Researcher: The target is a DUF2384 domain-containing protein from Hyphomicrobiales, possibly just one domain of it: MSNLARKQTADNLRGRAGILAEAEAAALSGSALRLAPSRVKAALAPHFDANEIESVVAPHRTLQRRVARGEALTEDESDRAVRLARIADHAERVFGDSDKAGRWLRKPVPALHGRTPVELLQTETGARKVEDELIRIDHGIFG

The starting design is a 77-residue minibinder: LRELVERVIAEVSRRSSGLPIPEQIVIWRRALVALLEAVERRYGKEAAREIALYLMDKYALSKRELRWFREYLRSLE

Structure prediction before any mutation:
């Protein structure tokens, strides 16, 4: 891996941590969270491609328009971005390896009825199931 | 042997599914240890090593669980 690619990944993961910290602060203070689309794209890039981000956070046309106009995401769009960031962060902590976490997010999982973690992140209920499975894996529960 | 191990894993999964996660944790910790001990006693340390390596390759294991398996493998040397 080149020094530039390592630096870019490290910057993206710091941005993800920053987004998660900002979301926690907003929740605890009762403030609305409205994230910049470019921050979201950079923070989520280590684990999610553009199609995956657009399928959960906001459609391509909407994201492009917000970037062009310098507009933040809505509160709901920002919450969905935090959902992706939280799951990626949790998977990395569980597996201790960013590549392994990324591969797991795309594998059919028997405990999730053969669905992939990524496809379940479309809803809060699906994301909760993915998070429960990460807790189970972290504690040695097979299937 | 692998088929037998997988049948045991499937049975533990069936009995523990639907329980709260903290209860599943207890059941699985005991089941994994008992399974590997039974393999070692019945089929020897080489078989236990083979099964541990098989499980490490087949299942998504956390960093913590991989460490446990590595320590277990060392205990068989």
């Amino acid at each position: 891996m080149s020094n530039l690619a390592r630096k870019q990944t490290a910057d993206n993961l710091r941005g993800r941590a920053g987004i998660l910290a900002e979301a926690e602060a907003a929740a605890l203070s009762g403030s609305a969270l409205r994230l910049a689309p470019s921050r979201v794209k950079a923070a989520l890039a280590p684990h999610f491609d553009a199609n995956e981000i657009e399928s959960v956070v906001a459609p391509h046309r909407t994201l492009q328009r917000r970037v062009a106009r310098g507009e933040a995401l809505t509160e709901d769009e920002s919450d969905r971005a935090v959902r992706l960031a939280r799951i990626a962060d949790h998977a990395e902590r569980v597996f201790g390896d960013s590549d392994k976490a990324g591969r797991w997010l795309r594998k059919p999982v028997p405990a999730l009825h053969g669905r992939t973690p990524v496809e379940l992140l479309q809803t809060e209920t699906g994301a909760r199931k993915v998070e429960d499975e990460l807790i189970r894996i972290d504690h040695g529960i097979f299937g | 042997l692998r088929e037998l191990v997988e049948r045991v894993i499937a049975e533990v999964s069936r009995r523990s599914s639907g329980l709260p996660i903290p209860e599943q944790i207890v059941i699985w910790r005991r089941a994994l240890v008992a399974l590997l001990e039974a393999v070692e006693r019945r089929y020897g340390k080489e078989a236990a090593r083979e099964i541990a390596l098989y499980l490490m390759d087949k299942y998504a294991l956390s960093k913590r669980e991989l460490r446990w398996f590595r320590e277990y493998l060392r205990s068989l040397e």

Where does it sit?

Modeller: The site combines the target's Val94, Phe95, Gly96 and Trp104 with its C-terminal end: helical Asp132 and Ile135 through His139, then a tail of Gly140, Ile141, Phe142 and Gly143. Every structure and binding outcome here is computed rather than measured.

Researcher: Each trial is compared with the incumbent, the best design so far. The binder's Lys63, in helix 4, rests against target Gly96 and shares a backbone hydrogen bond with Val94. What is your verdict on K63Y?

Modeller: Very unfavourable; predicted binding falls sharply. No reliable pose emerges. Tyrosine could make the same backbone bond, so its bulk or the lost charge may be responsible.

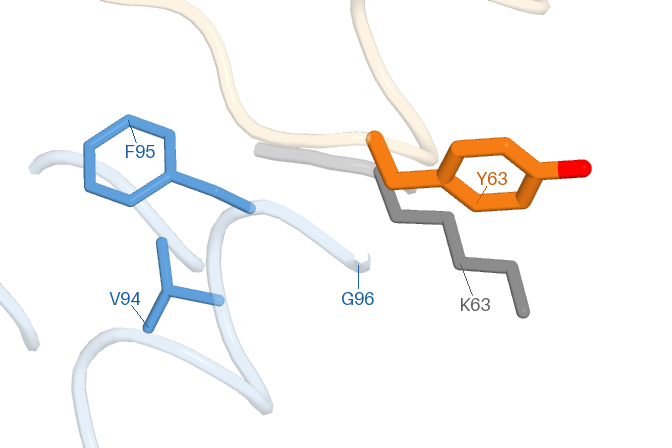
K63Y beside target Val94, Phe95 and Gly96, with the old side chain gray, the new one orange and target residues blue. These views use one predicted model apiece and draw its polar contacts as dashes; a bond that most other predictions lack is treated as absent in the text.

Researcher: The binder's loop residue Ser62 nestles against target Val94, Ile137 and Asp138. True or false: S62D changes binding very little.

Modeller: False; predicted binding deteriorates, and the pose is uncertain. A larger, negative side chain probably sits badly beside Asp138.

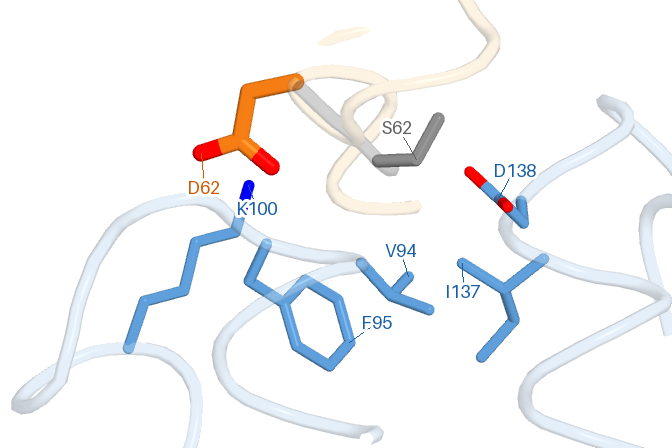
S62D laid onto the earlier pose, with target Val94, Phe95, Lys100, Ile137 and Asp138.

Researcher: Next door, binder Leu61 touches target Phe142 and hydrogen-bonds through its backbone to Lys100. Should L61H bind worse than the incumbent?

Modeller: Yes, it is predicted to be far worse, and cannot be placed reliably. A polar ring may be a poor substitute for a greasy chain against Phe142.

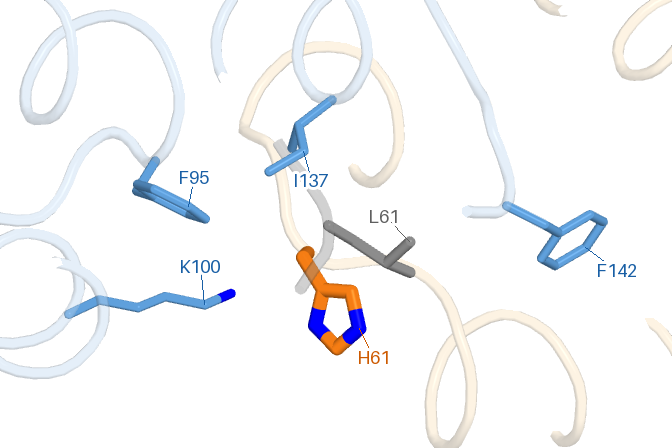
L61H with target Phe95, Lys100, Ile137 and Phe142.

Researcher: Binder Leu66, in helix 4, only grazes target Lys100. Does L66N bind more poorly?

Modeller: No, it is expected to bind more strongly, and becomes the incumbent. Asparagine also just brushes Lys100, so the contacts do not explain the gain.

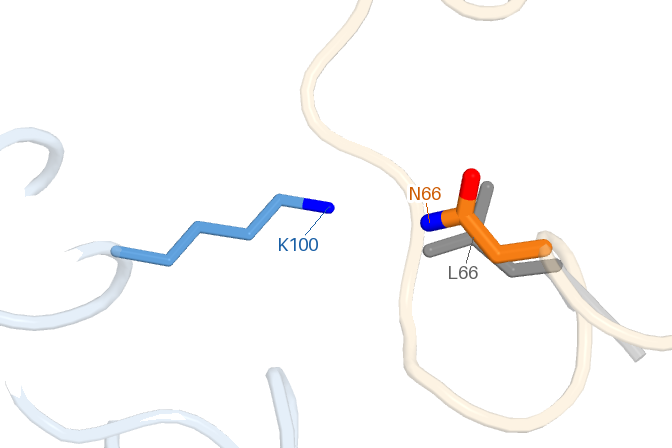
L66N beside target Lys100.

Researcher: Binder Trp28, in helix 2, lies against target Ile141, Phe142 and Gly143. How does W28R affect the favourability of binding?

Modeller: It drops steeply in the prediction, leaving no trustworthy pose. Arginine presumably cannot replace a broad aromatic face against this hydrophobic tail.

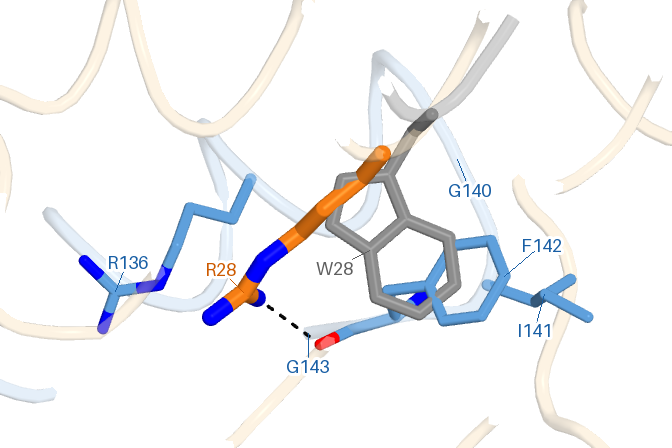
W28R with target Arg136 and Gly140 through Gly143.

Researcher: Ala60, in the binder's loop, touches target Phe95. How would you judge A60V?

Modeller: Strongly unfavourable for predicted binding. The variant has no dependable placement; perhaps there is too little room for a branched side chain.

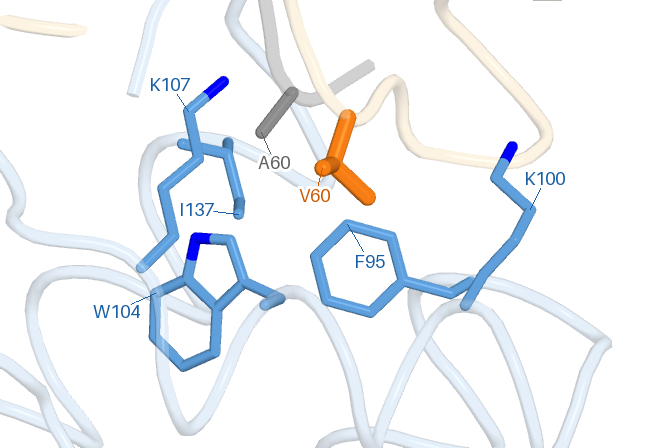
A60V with target Phe95, Lys100, Trp104, Lys107 and Ile137.

Researcher: Binder Arg30, in helix 2, makes no lasting target contact. True or false: R30E makes little difference.

Modeller: False; modelled binding deteriorates greatly, with no clear pose. Interface contacts do not explain this, though reversing the charge might disturb the binder's own fold or electrostatics.

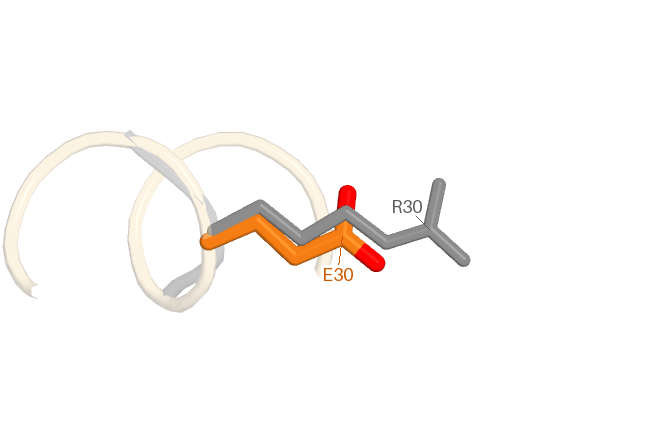
R30E laid onto the earlier pose, with no target residue near enough to draw.

Researcher: Binder Glu65, in helix 4, rests on target Gly140. Should E65M bind worse than the incumbent?

Modeller: No, it is predicted to bind better, and is carried forward with L66N. Methionine reaches His139 as well as Gly140, and an uncharged chain may suit the neighbourhood of target Asp138. Binder Ser62 gains hydrogen bonds to the backbone of target Ile137 and Asp138, and binder Ile21 meets target Asp132. Meanwhile, binder Gln24 and Trp28 lose target Ile141 and Gly143, respectively.

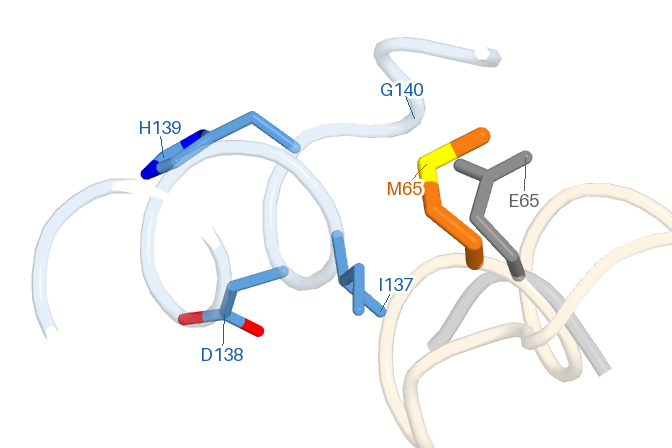
E65M with target Ile137, Asp138, His139 and Gly140.

Researcher: Binder Ile21, in helix 2, leans on target Asp132 and Arg136. Does I21S weaken binding?

Modeller: Yes, by a large predicted margin. Serine holds no steady contact, probably because it is too short. Binder Leu19 and Pro20 pick up contacts, but its Arg64 and Met65 lose target His139, and its Ser62 loses the bond to target Asp138, suggesting that the interface shifts.

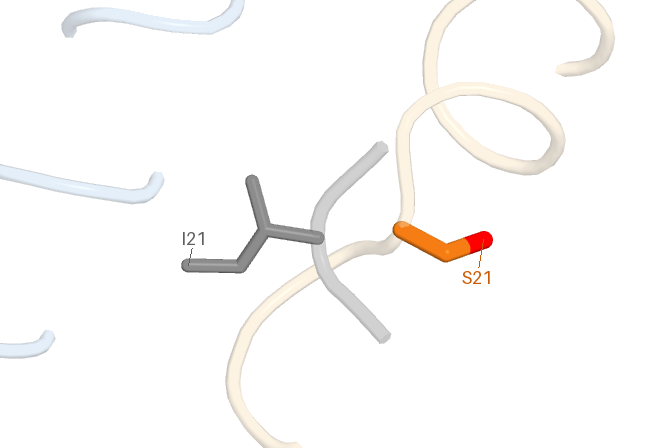
I21S with the old binder laid onto the new pose and no target residue near enough to draw.

Researcher: Binder Arg29, in helix 2, just skims target His139. What does R29K do to the favourability of binding?

Modeller: It is essentially unaffected in the prediction, so the incumbent stays. Lysine makes no consistent contact, suggesting that the glancing touch contributes little.

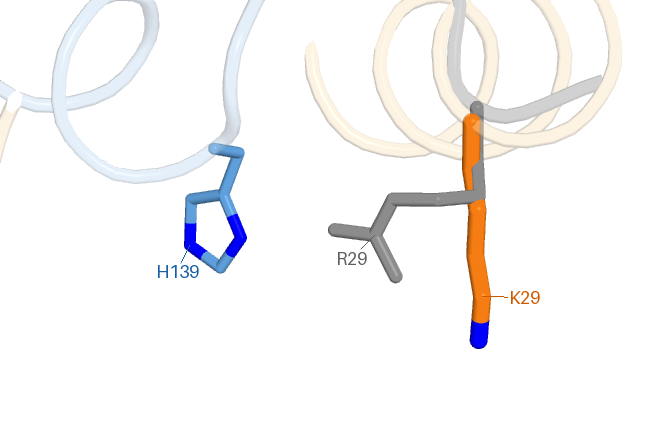
R29K beside target His139.

Researcher: Binder Phe69, in helix 4, packs against target Phe142. What is the verdict on F69L?

Modeller: Unfavourable; computed binding goes down. Leucine loses that contact, probably for want of the ring's reach. Binder Arg64 and Met65 also lose target His139, although binder Trp28 regains target Gly143.

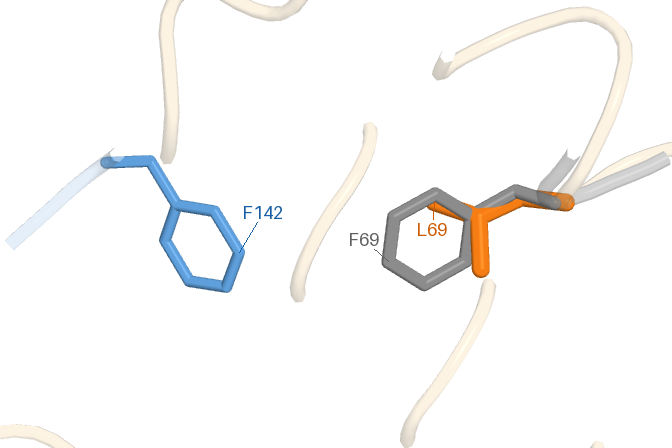
F69L beside target Phe142.

Researcher: The binder's loop residue Leu61 still touches target Phe142. True or false: L61M leaves binding much as it is.

Modeller: False; predicted binding improves, and L61M joins the incumbent. Methionine touches the same Phe142, so the contacts alone give no explanation. Its flexible, nonpolar chain may fit the ring better than branched leucine or polar histidine.

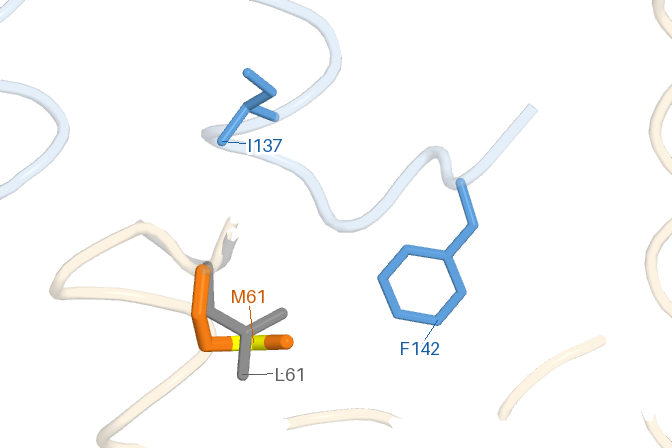
L61M with target Ile137 and Phe142.

Researcher: In this incumbent, binder Trp28 lies on target Ile141 and Phe142. Should W28R bind worse in this setting?

Modeller: Yes, the prediction is worse. Arginine keeps Phe142 but loses Ile141 and sits near target Arg136, where like charges probably repel. Binder Tyr59 and Phe69 also lose Phe142, and new contacts from its Val12, Ile21 and Leu55 apparently do not compensate.

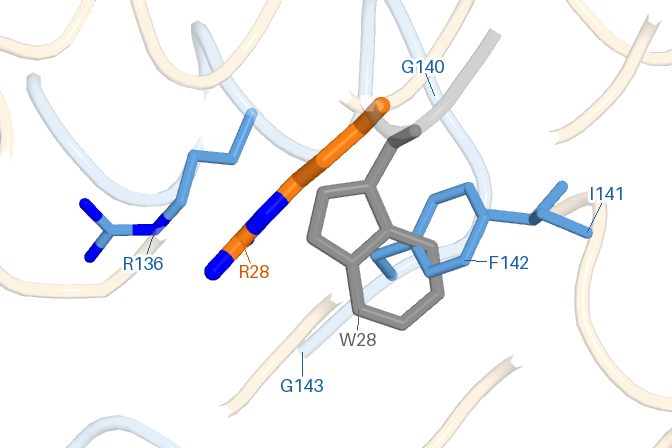
W28R with target Arg136 and Gly140 through Gly143.

Researcher: With binder Trp28 still on target Ile141 and Phe142, does W28F bind more poorly?

Modeller: Yes, modelled binding is weaker. Phenylalanine keeps both partners, and binder Ile21 adds target Ile135, so no lost contact explains it. Tryptophan's larger ring system may cover the tail more fully.

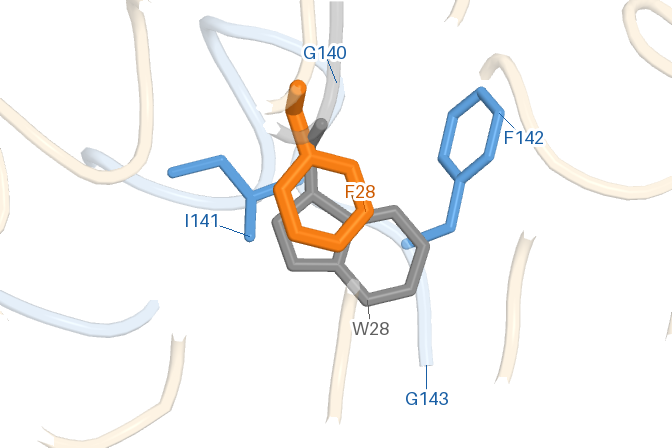
W28F with target Gly140, Ile141, Phe142 and Gly143.

Researcher: Binder Ser62 touches target Val94, Ile137 and Asp138, hydrogen-bonding to the backbone of the latter two. How does S62T affect the favourability of binding?

Modeller: It is predicted to fall a long way, and no convincing pose remains. Threonine keeps the hydroxyl, so its extra methyl probably crowds the site or distorts the loop. Tight space would also fit the aspartate result.

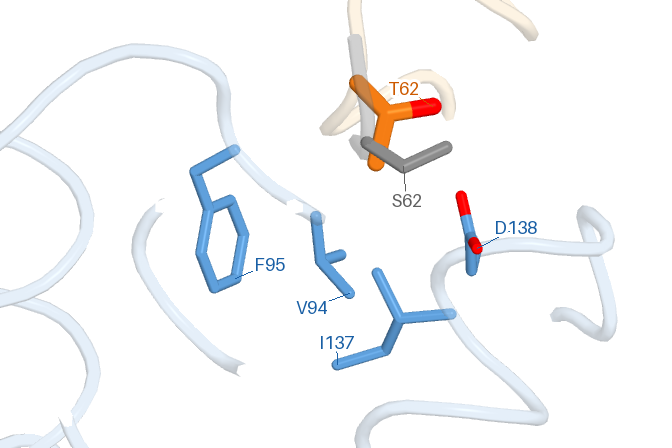
S62T with target Val94, Phe95, Ile137 and Asp138.

Researcher: Tyr59, in the binder's loop, contacts target Phe142. What verdict would you give Y59F?

Modeller: Neutral; predicted binding is about level, and the incumbent stays. Phenylalanine keeps the contact, suggesting that the ring matters more than the hydroxyl.

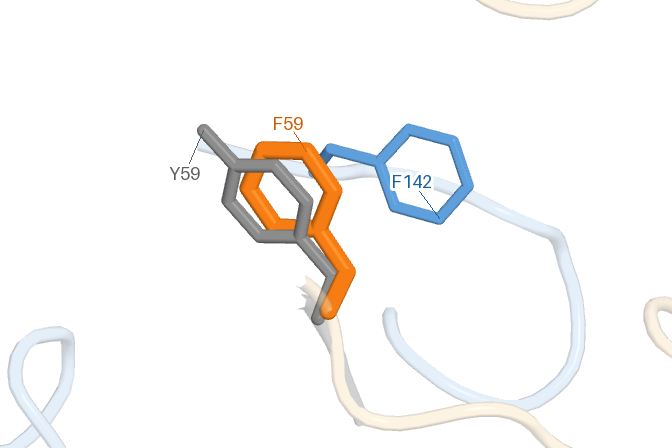
Y59F beside target Phe142.

Researcher: Which design is best overall?

Modeller: The one carrying L66N, E65M and L61M. It has a confidently modelled interface and is predicted to bind far better than the start: LRELVERVIAEVSRRSSGLPIPEQIVIWRRALVALLEAVERRYGKEAAREIALYLMDKYAMSKRMNRWFREYLRSLE

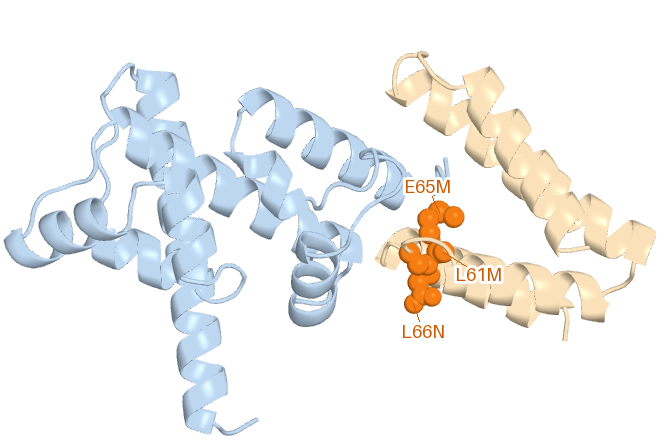
The final complex, with the target pale blue, the binder pale orange and side chains that differ from the start as orange spheres.

Researcher: What does this target want from a binder?

Modeller: The predictions favour a hydrophobic cradle for target Phe142, built from binder Ile9, Trp28, Tyr59, Met61 and Phe69. They prefer tryptophan at 28, which also covers target Ile141, methionine at 61 and phenylalanine at 69, while either tyrosine or phenylalanine serves at 59. Alongside, they favour substantial nonpolar chains: binder Ile21 against target Asp132 and Arg136, and binder Met65 against target His139 and Gly140.

Small residues fare best at binder positions 60 and 62, where alanine touches target Ile137 and serine bonds to the target backbone. Binder Lys63 adds a backbone bond to target Val94, and binder Arg64, never itself edited, forms a salt bridge with target Asp138. Asparagine at 66 and arginine at 30 are preferred for reasons the contacts leave open.

On the binder, the predictions argue against extra bulk at 60 or 62, smaller side chains at 21, 28 or 69, histidine at 61, tyrosine at 63, and like charges beside target Arg136 or Asp138.